# Edits to a Minibinder Against a DUF5615 Family PIN-like Protein

The target is a DUF5615 family PIN-like protein from a Cyclobacteriaceae bacterium.

Target sequence: MKLLADENIPLDTVELLEDAGYDVLSILKKYSGISDREIIHLSNKEERLIITFDKDFGFHVFDEGLLPKMGIIFLRDAELIPEKTAHLLIKLLQSGSSFKGNMTVVTEYFVRQRKFHV

Starting binder, the first parent: QLLKKKDKFSPKSEKELKKLEKEMIKIAKKLKKVESSPDKNSKKAKKKIKKLKKKLKKLFKEYLDLMAKDQ

The structures and binding effects described here are all computed predictions; none has been measured.

## Step 1: Lys53Leu and Phe60Met

Q: Two edits fall on helix 2 of the binder: Lys53Leu and Phe60Met. Does the calculation prefer the pair to the parent?

A: Yes, the pair is favored by the calculation, and both edits pass into the parent. Lys53 had no steady partner, whereas Leu53 rests against the target's Phe59. Phe60 had touched the target's Gly58, Phe59, Phe62, Phe74 and Met103; Met60 keeps only the first two. Elsewhere, the binder's Glu35 gains a salt bridge to the target's Arg37. The nonpolar side chain at 53 probably suits Phe59 better than a charged one, but the two edits are not separated.

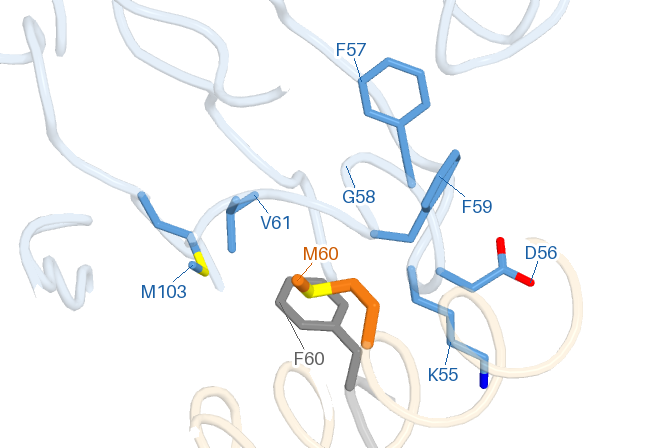
Close-up of Phe60Met with the old side chain in gray, the new one in orange and the target's residues, including Phe59, Val61 and Met103, in blue. These views use one predicted model apiece and draw its polar contacts as dashes; the description keeps to bonds found in a majority of the models.

## Step 2: Lys6Glu and Leu56Asp

Q: Lys6Glu changes the binder's first strand, and Leu56Asp changes helix 2. Each puts in an acid. What happens to the prediction?

A: Predicted affinity falls sharply, and the parent stays. The model no longer settles on a way for the binder to sit, so there are no new contacts to compare. In the parent, Lys6 lies against the target's Phe110, pairs through its backbone with Val111 and Arg112, and brings a like charge close to Arg112. Leu56 touches the target's Phe59. An acid facing that aromatic ring may be part of the cost, though the edits came together.

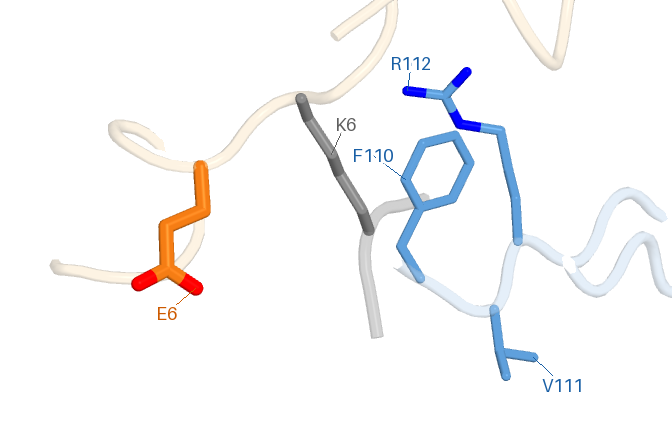
Close-up of Lys6Glu, the variant laid onto the earlier design's pose, with the target's Phe110, Val111 and Arg112.

## Step 3: Glu14Asp, Glu21Arg, Glu35Lys and Met67Tyr

Q: Three edits sit on helix 1 of the binder, Glu14Asp, Glu21Arg and Glu35Lys; Met67Tyr sits on helix 2. How does the set compare with the parent?

A: The set is disfavored by the calculation, and the parent stays. Asp14 keeps the salt bridge to the target's Arg114, but Arg21 gives up another to the same residue, touching the target's His117 and hydrogen-bonding to the backbone of Phe116 instead. Lys35 replaces a salt bridge to the target's Arg37 with a like charge, a likely penalty. Tyr67 holds most of Met67's contacts, losing the target's Met103 and adding Gln113. No single edit can be blamed.

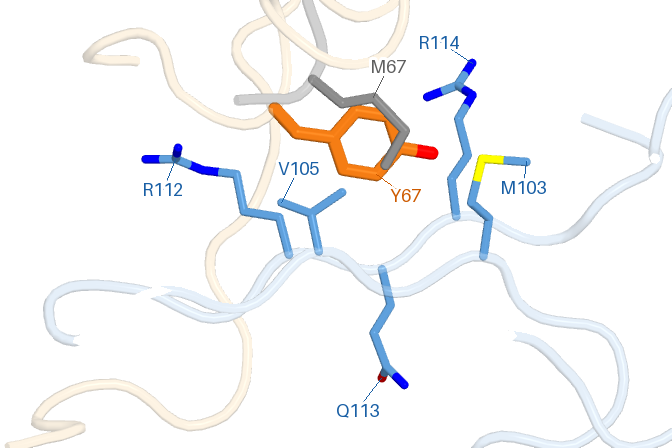
Close-up of Met67Tyr with the target's Met103, Val105, Arg112, Gln113 and Arg114.

## Step 4: Lys8Arg and Leu64Glu

Q: Lys8Arg keeps a positive charge in a binder loop, while Leu64Glu puts a negative one on helix 2. Is the pair an improvement?

A: No, predicted affinity falls, and the parent stays. Arg8 repeats Lys8's backbone hydrogen bond to the target's Arg112. Glu64 keeps the backbone hydrogen bond to the target's Arg76 and still touches Lys55 and Phe74, but loses Met103. A charged side chain is probably less at ease than leucine beside Phe74 and Met103. That makes Leu64Glu the likelier source of the loss, without proving it.

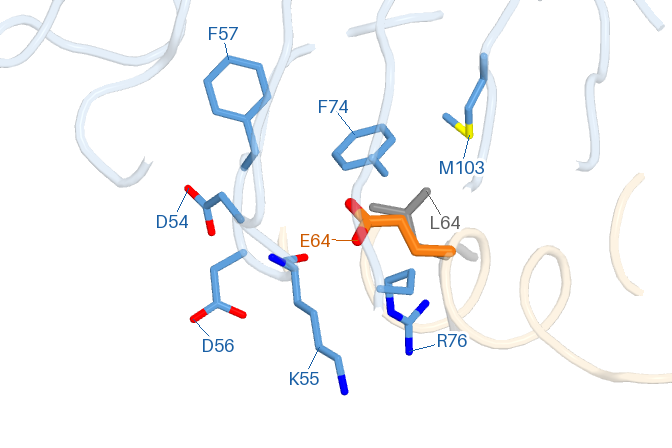
Close-up of Leu64Glu with the target's Lys55, Phe74, Arg76 and Met103 among the residues drawn.

## Step 5: Leu53Phe and Leu64Glu

Q: Leu64Glu is tried again on helix 2 of the binder, this time with Leu53Phe on the same helix. Does the new partner change the verdict?

A: The pair is strongly disfavored by the calculation, and the parent stays. Phe53 moves from the target's Phe59 to His60. Glu64 now forms salt bridges with the target's Lys55 and Arg76, yet again loses Met103. The binder's Glu21 and Tyr63 also let go of the target's Phe62. The new salt bridges evidently do not make up for the rest, and the contacts do not show which edit costs more.

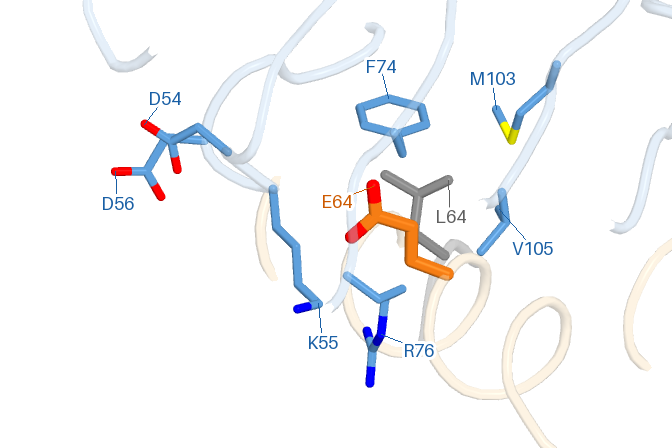
Close-up of Leu64Glu with the target's Lys55, Phe74, Arg76, Met103 and Val105 among the residues drawn.

## Step 6: Phe9Gly, Met24Glu, Tyr63Gly and Asp70Ala

Q: Four edits are spread over the binder: Phe9Gly and Asp70Ala in loops, Met24Glu on helix 1 and Tyr63Gly on helix 2. Can the interface absorb them?

A: Predicted affinity falls steeply, and the parent stays. The whole binder shifts on the target. Gly9 loses Phe9's contact with the target's Arg112, and Gly63 loses Tyr63's contacts with Phe62, Met103 and Arg114. Glu24 trades the target's Phe62 for a salt bridge to Arg114, while Ala70 only grazes Phe110. The backbone pairing of the binder's Lys4 and Lys6 with the target's Val111 goes too. Glycine has no side chain to fill the space left by an aromatic one, which probably contributes.

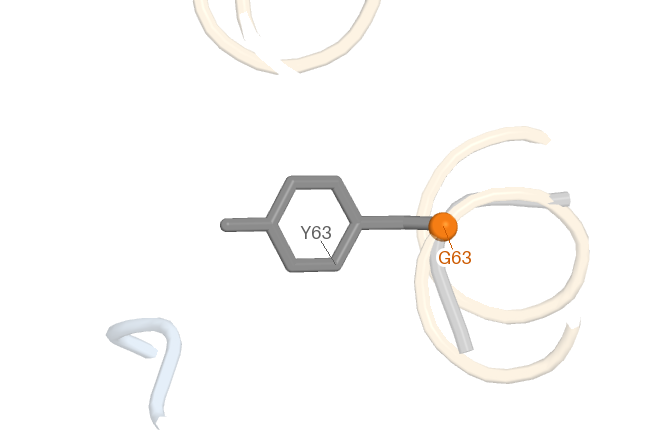
Close-up of Tyr63Gly, the old binder laid onto the new pose; no target residue is close enough to be drawn.

## Step 7: Leu53Phe and Lys69Leu

Q: Leu53Phe returns on helix 2 of the binder, now with Lys69Leu in the loop that follows. Where does predicted affinity go?

A: It holds about level, and the parent stays. Phe53 rests against the target's Phe59, as Leu53 did. Leu69 keeps the hydrogen bond from its backbone to the target's Arg112, which presumably depends little on the side chain. The binder's Lys5 also gains a hydrogen bond to the target's Ser97, with no clear benefit.

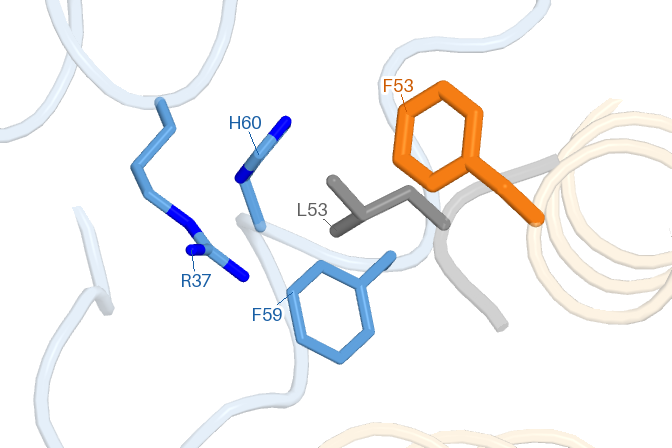
Close-up of Leu53Phe with the target's Arg37, Phe59 and His60.

## Step 8: Lys5Phe and Leu56Gly

Q: Lys5Phe brings an aromatic ring to the binder's first strand, while Leu56Gly strips a side chain from helix 2. Which way does the balance tip?

A: The pair is favored by the calculation, and both edits join the parent. Lys5 had met only the target's Gln113. Phe5 reaches Leu92, Ser95, Ser97, Val111 and Gln113, and its large nonpolar surface probably suits Leu92 and Val111. Gly56 merely brushes the target's Phe59, which Leu56 had covered, though the binder's Met24 now touches that ring. The gain belongs to the pair, since neither edit is tested alone.

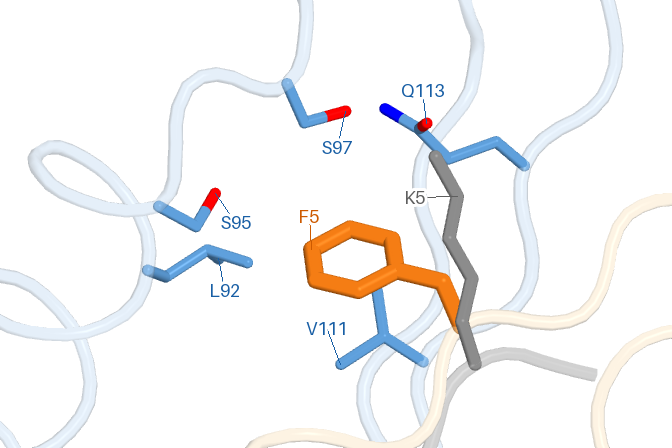
Close-up of Lys5Phe with the target's Leu92, Ser95, Ser97, Val111 and Gln113.

## Step 9: Leu17Arg, Ile27Met, Ala28Leu and Leu64Glu

Q: Leu17Arg, Ile27Met and Ala28Leu alter helix 1 of the binder, and Leu64Glu alters helix 2. What does the model make of all four?

A: The set is strongly disfavored by the calculation, and the parent stays. No dependable placement of the binder survives, so the new side chains have no contacts to report. In the parent, Leu17 touches the target's Arg114, Ile27 touches Phe59, Ala28 touches Phe59 and Asp63, and Leu64 touches Phe74. Arg17 would bring a like charge toward Arg114, one possible cost among several.

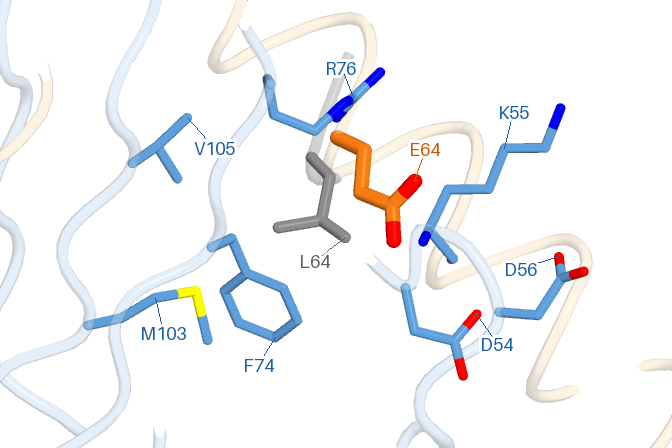
Close-up of Leu64Glu, the variant laid onto the earlier design's pose, with the target's Lys55, Phe74, Arg76 and Met103 among the residues drawn.

## Step 10: Glu14Ser and Leu53Tyr

Q: Glu14Ser removes a charge from helix 1 of the binder, and Leu53Tyr adds an aromatic ring to helix 2. Is this a fair exchange?

A: Not by this calculation: predicted affinity falls, and the parent stays. Ser14 has no steady partner, so Glu14's salt bridge to the target's Arg114 is gone, a plausible loss for an uncharged replacement. Tyr53 touches the target's His60 instead of Phe59. Nearby, the binder's Leu64 loses its backbone hydrogen bond to the target's Arg76, and Asp65 comes close to the like charge of the target's Asp54.

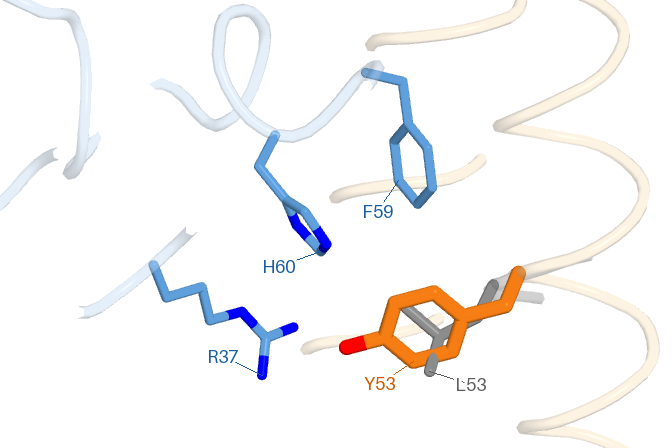
Close-up of Leu53Tyr with the target's Arg37, Phe59 and His60.

## Step 11: Leu3Gly, Lys4Asp, Phe5Ser and Ile27Lys

Q: Three neighboring edits, Leu3Gly, Lys4Asp and Phe5Ser, rework the start of the binder; Ile27Lys sits on helix 1. How do they fare?

A: The set is disfavored by the calculation, and the parent stays. Gly3 gives up the target's Lys91 and Leu92 for a backbone hydrogen bond to Ser97. Asp4 loses both the target's Phe110 and the backbone pairing with Val111. Ser5 has only light contact with Ser97 and Gln113, and is probably too small and polar to replace Phe5. Lys27 still touches the target's Phe59. The edits' shares cannot be told apart.

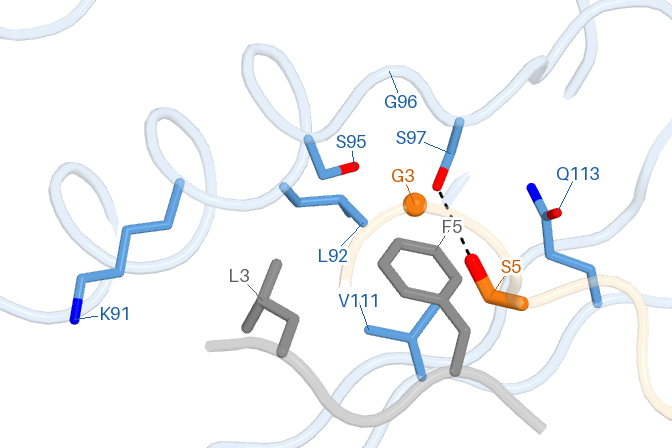
Close-up of Phe5Ser and Leu3Gly with the target's Lys91, Leu92, Ser95, Gly96, Ser97, Val111 and Gln113.

## Step 12: Glu21Asp and Asp65Val

Q: Glu21Asp shortens an acid on helix 1 of the binder, and Asp65Val removes one from helix 2. Does the parent give way?

A: It does not; predicted affinity falls. Asp21 keeps the salt bridge to the target's Arg114 but exchanges Phe62 for His117. Val65 just grazes the target's Arg76, where Asp65 had made a salt bridge. Losing that opposite charge is a likely cost, though the binder's Met60 also leaves Phe62 and Leu64 drops its backbone hydrogen bond to Arg76.

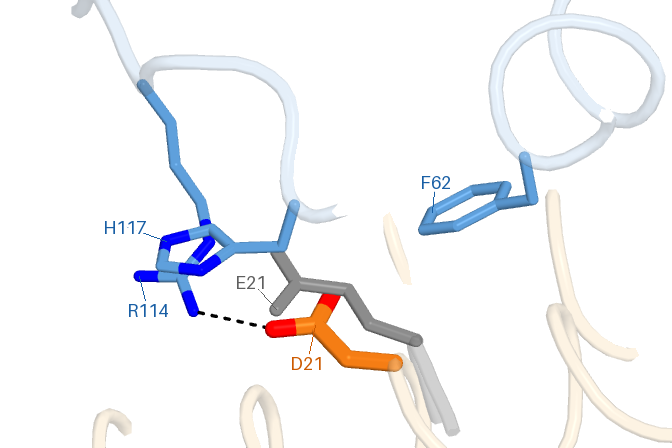
Close-up of Glu21Asp with the target's Phe62, Arg114 and His117.

## Step 13: Lys8Gln and Glu21Asn

Q: Lys8Gln, in a loop of the binder, and Glu21Asn, on helix 1, each replace a charge with an amide. Does it matter?

A: Hardly; predicted affinity is about unchanged, and the parent stays. Asn21 loses the salt bridge to the target's Arg114 but keeps Phe62, touches His117 and hydrogen-bonds to that residue's backbone. Gln8 makes a backbone hydrogen bond to the target's Arg112, which Lys8 had only skimmed. The new polar contacts may offset the lost charge pair.

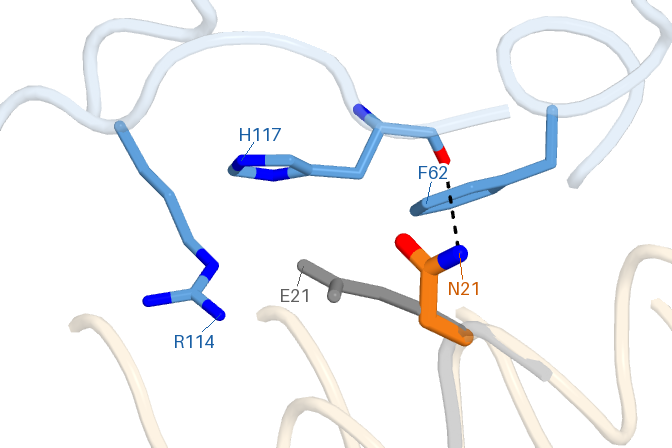
Close-up of Glu21Asn with the target's Phe62, Arg114 and His117.

## Step 14: Asp7Tyr and Ala68Glu

Q: Asp7Tyr enlarges a loop residue of the binder, and Ala68Glu adds an acid near the end of helix 2. Do the larger side chains help?

A: The pair is disfavored by the calculation, and the parent stays. Taken alone, the edited positions look busier: Tyr7 rests against the target's Gln113, and Glu68 forms a salt bridge to Arg76 while touching Thr107 and Phe110. Elsewhere, though, the binder's Phe5 loses Gln113, Lys6 loses Phe110 and Ala28 loses Phe59. The contacts do not settle why the total is worse.

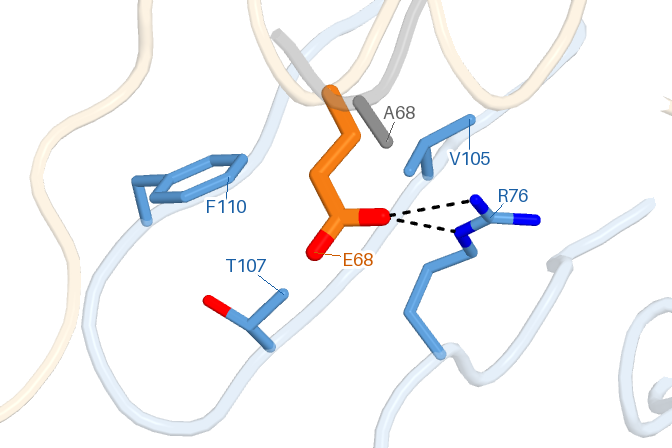
Close-up of Ala68Glu with the target's Arg76, Val105, Thr107 and Phe110.

## Step 15: Leu2Trp, Asp7Thr, Phe9Tyr and Gly56Ser

Q: Leu2Trp, Asp7Thr and Phe9Tyr edit the loops near the start of the binder, and Gly56Ser edits helix 2. What is the result?

A: Predicted affinity falls, and the parent stays. Trp2 gains contact with the target's Lys91, Ser56 with Phe59, and Tyr9 keeps Arg112 and Arg114 while hydrogen-bonding to the backbone of Gln113. Thr7 makes only slight contact with Gln113. On the other side, the binder's Gln1 loses its backbone hydrogen bond to Lys91, and Lys4 loses Phe110. These changes do not clearly explain the fall.

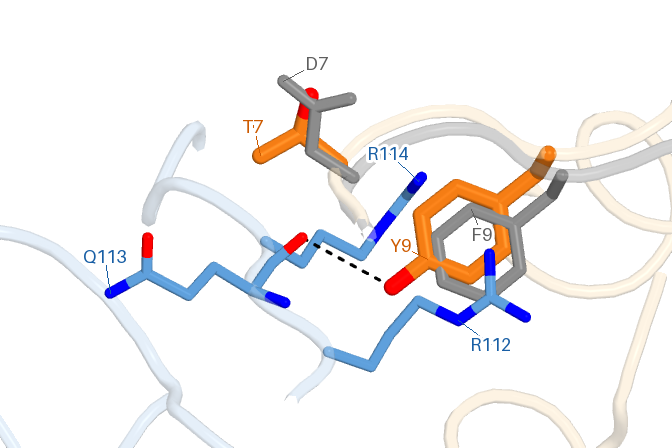
Close-up of Phe9Tyr and Asp7Thr with the target's Arg112, Gln113 and Arg114.

## Step 16: Lys4Arg, Lys6Ile, Asp7Asn and Phe9Leu

Q: Lys4Arg and Lys6Ile fall on the binder's first strand, with Asp7Asn and Phe9Leu in the loop after it. Is the reworked segment better?

A: It is favored by the calculation, and all four edits enter the parent. Arg4 keeps the backbone pairing with the target's Val111 but not Phe110. Ile6 keeps Phe110 and backbone bonds to Val111 and Arg112. Asn7 rests against Gln113 and hydrogen-bonds to its backbone, while Leu9 keeps Arg112 but not Arg114. Ile6 also removes a like charge near Arg112, which may help; Glu6 in step 2 did so too, without success, so charge cannot be the whole story.

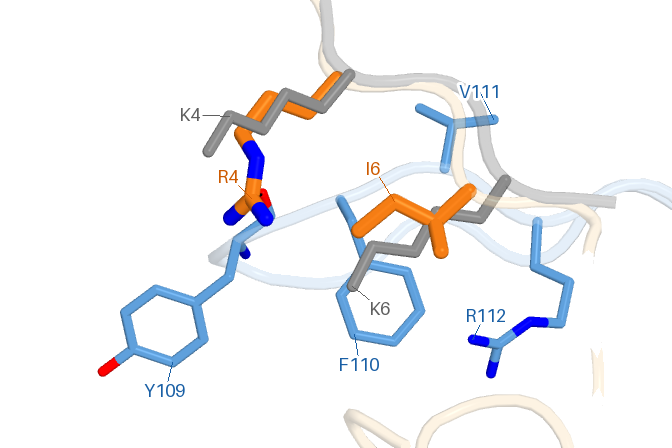
Close-up of Lys6Ile and Lys4Arg with the target's Tyr109, Phe110, Val111 and Arg112.

## Step 17: Ile6Phe, Leu17Trp, Ile27Trp and Ala68Phe

Q: Four positions receive large aromatic side chains: Ile6Phe on the binder's strand, Leu17Trp and Ile27Trp on helix 1, and Ala68Phe on helix 2. Is there room?

A: Predicted affinity drops sharply, and the parent stays. The model finds no reliable pose. In the parent, Ile6 touches the target's Phe110, Leu17 touches Arg114, Ile27 touches Phe59, and Ala68 has light contact with several residues, Arg76 and Phe110 among them. So much added bulk may not fit, but which side chain is too large remains unknown.

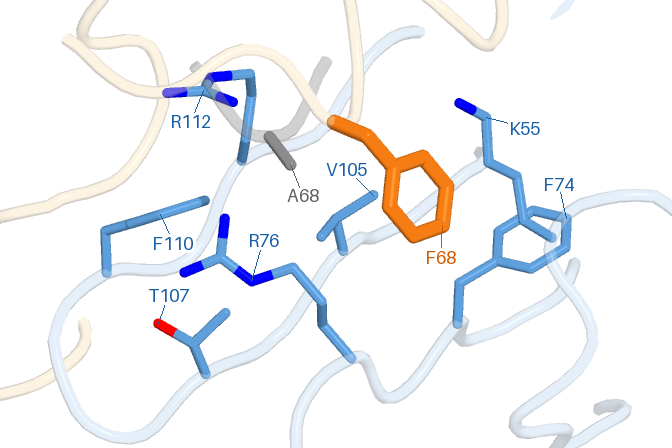
Close-up of Ala68Phe with the target's Lys55, Phe74, Arg76, Val105, Thr107, Phe110 and Arg112.

## Step 18: Leu3Glu and Glu35Ala

Q: Leu3Glu adds an acid to the binder's first loop, and Glu35Ala removes one from helix 1. What does moving the charge do?

A: The pair is strongly disfavored by the calculation, and the parent stays. Glu3 finds no steady partner, losing the target's Lys91 and Leu92. Ala35 cannot form Glu35's salt bridge to the target's Arg37, a likely part of the cost. The binder's Arg4 also loses its backbone pairing with Val111, and Phe5 loses Ser95.

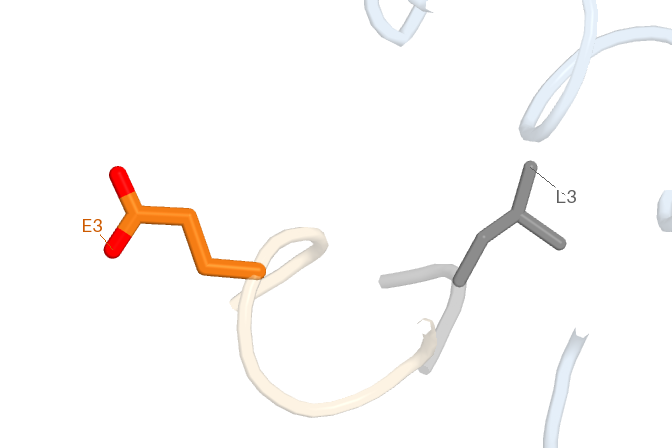
Close-up of Leu3Glu, the old binder laid onto the new pose; no target residue is close enough to be drawn.

## Step 19: Phe5Leu, Leu9Ser, Ile27Gln and Asp70Ser

Q: Phe5Leu, on the binder's strand, trims an aromatic ring; Leu9Ser and Asp70Ser change loops, and Ile27Gln changes helix 1. Does the interface hold?

A: Predicted affinity falls by a large margin, and the parent stays. Leu5 keeps only the target's Gln113 of Phe5's five contacts, probably because it is smaller. Ser9 barely meets Arg112. Gln27 still touches Phe59, and Ser70 still touches Phe110. The binder's Leu3 also loses Lys91 and Leu92, so the damage is not confined to one site.

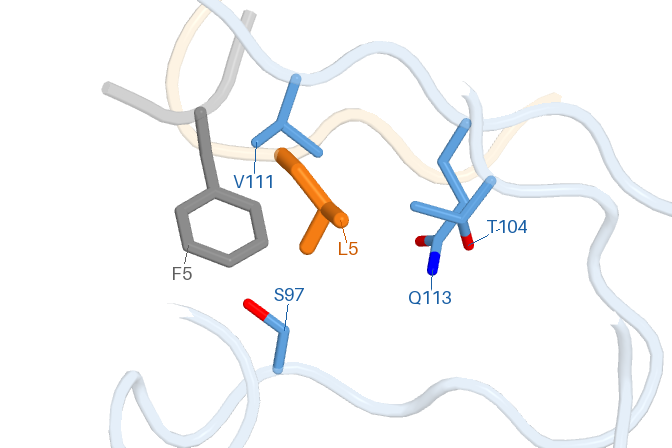
Close-up of Phe5Leu, the old binder laid onto the new pose, with the target's Ser97, Thr104, Val111 and Gln113.

## The final design

The best design overall is the parent formed at step 16. Its predicted affinity is far above that of the starting binder.

Final binder: QLLRFINKLSPKSEKELKKLEKEMIKIAKKLKKVESSPDKNSKKAKKKIKKLLKKGKKLMKEYLDLMAKDQ

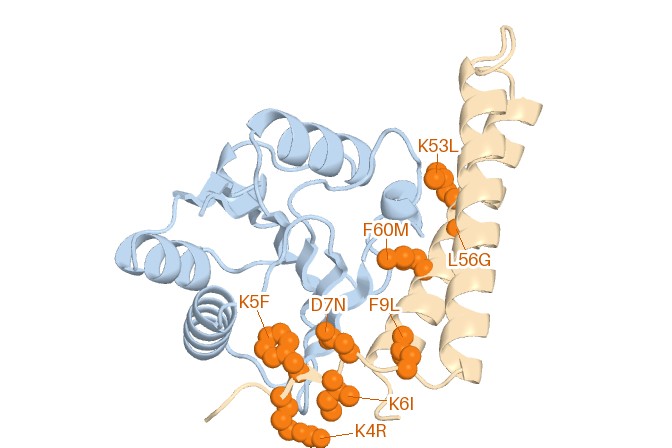
The whole final complex, with the target in pale blue, the binder in pale orange and the side chains that differ from the start as orange spheres.

## What this target wants from a binder

The predictions favor a first strand that pairs through its backbone with the target's Val111 and Arg112. Within it, position 5 wants a large nonpolar side chain: Phe5 covers Leu92 and Val111, and the sets carrying serine or leucine there do worse. Leucine at 3 supports the same region, while glycine and glutamate appear only in losing sets. Position 6 does well as isoleucine, but glutamate and phenylalanine each belong to sets that lose the pose.

The target's Phe59, Phe62 and Phe74 favor mostly nonpolar neighbors. Leu53, Met60, Leu64, Met24 and Ile27 serve here. Phenylalanine at 53 can be neutral, as step 7 shows. Glutamate at 64 is best avoided, since all three sets containing it lose, though never on its own account alone. Position 56 can do without a side chain, at least alongside Phe5.

The target's arginines favor acids: Glu14 and Glu21 for Arg114, Glu35 for Arg37 and Asp65 for Arg76. Sets that remove the charge at 14, 35 or 65 are all disfavored. Position 21 is more forgiving, because asparagine there leaves the prediction level. A new salt bridge is no guarantee either, as those of Glu64 and Glu68 show.

Finally, the predictions advise against crowding 6, 17, 27 and 68 with large aromatic side chains all at once, and against stripping 9 and 63 down to glycine together. Most edits were tested in company, so these lessons are leads for single-edit tests, not settled rules.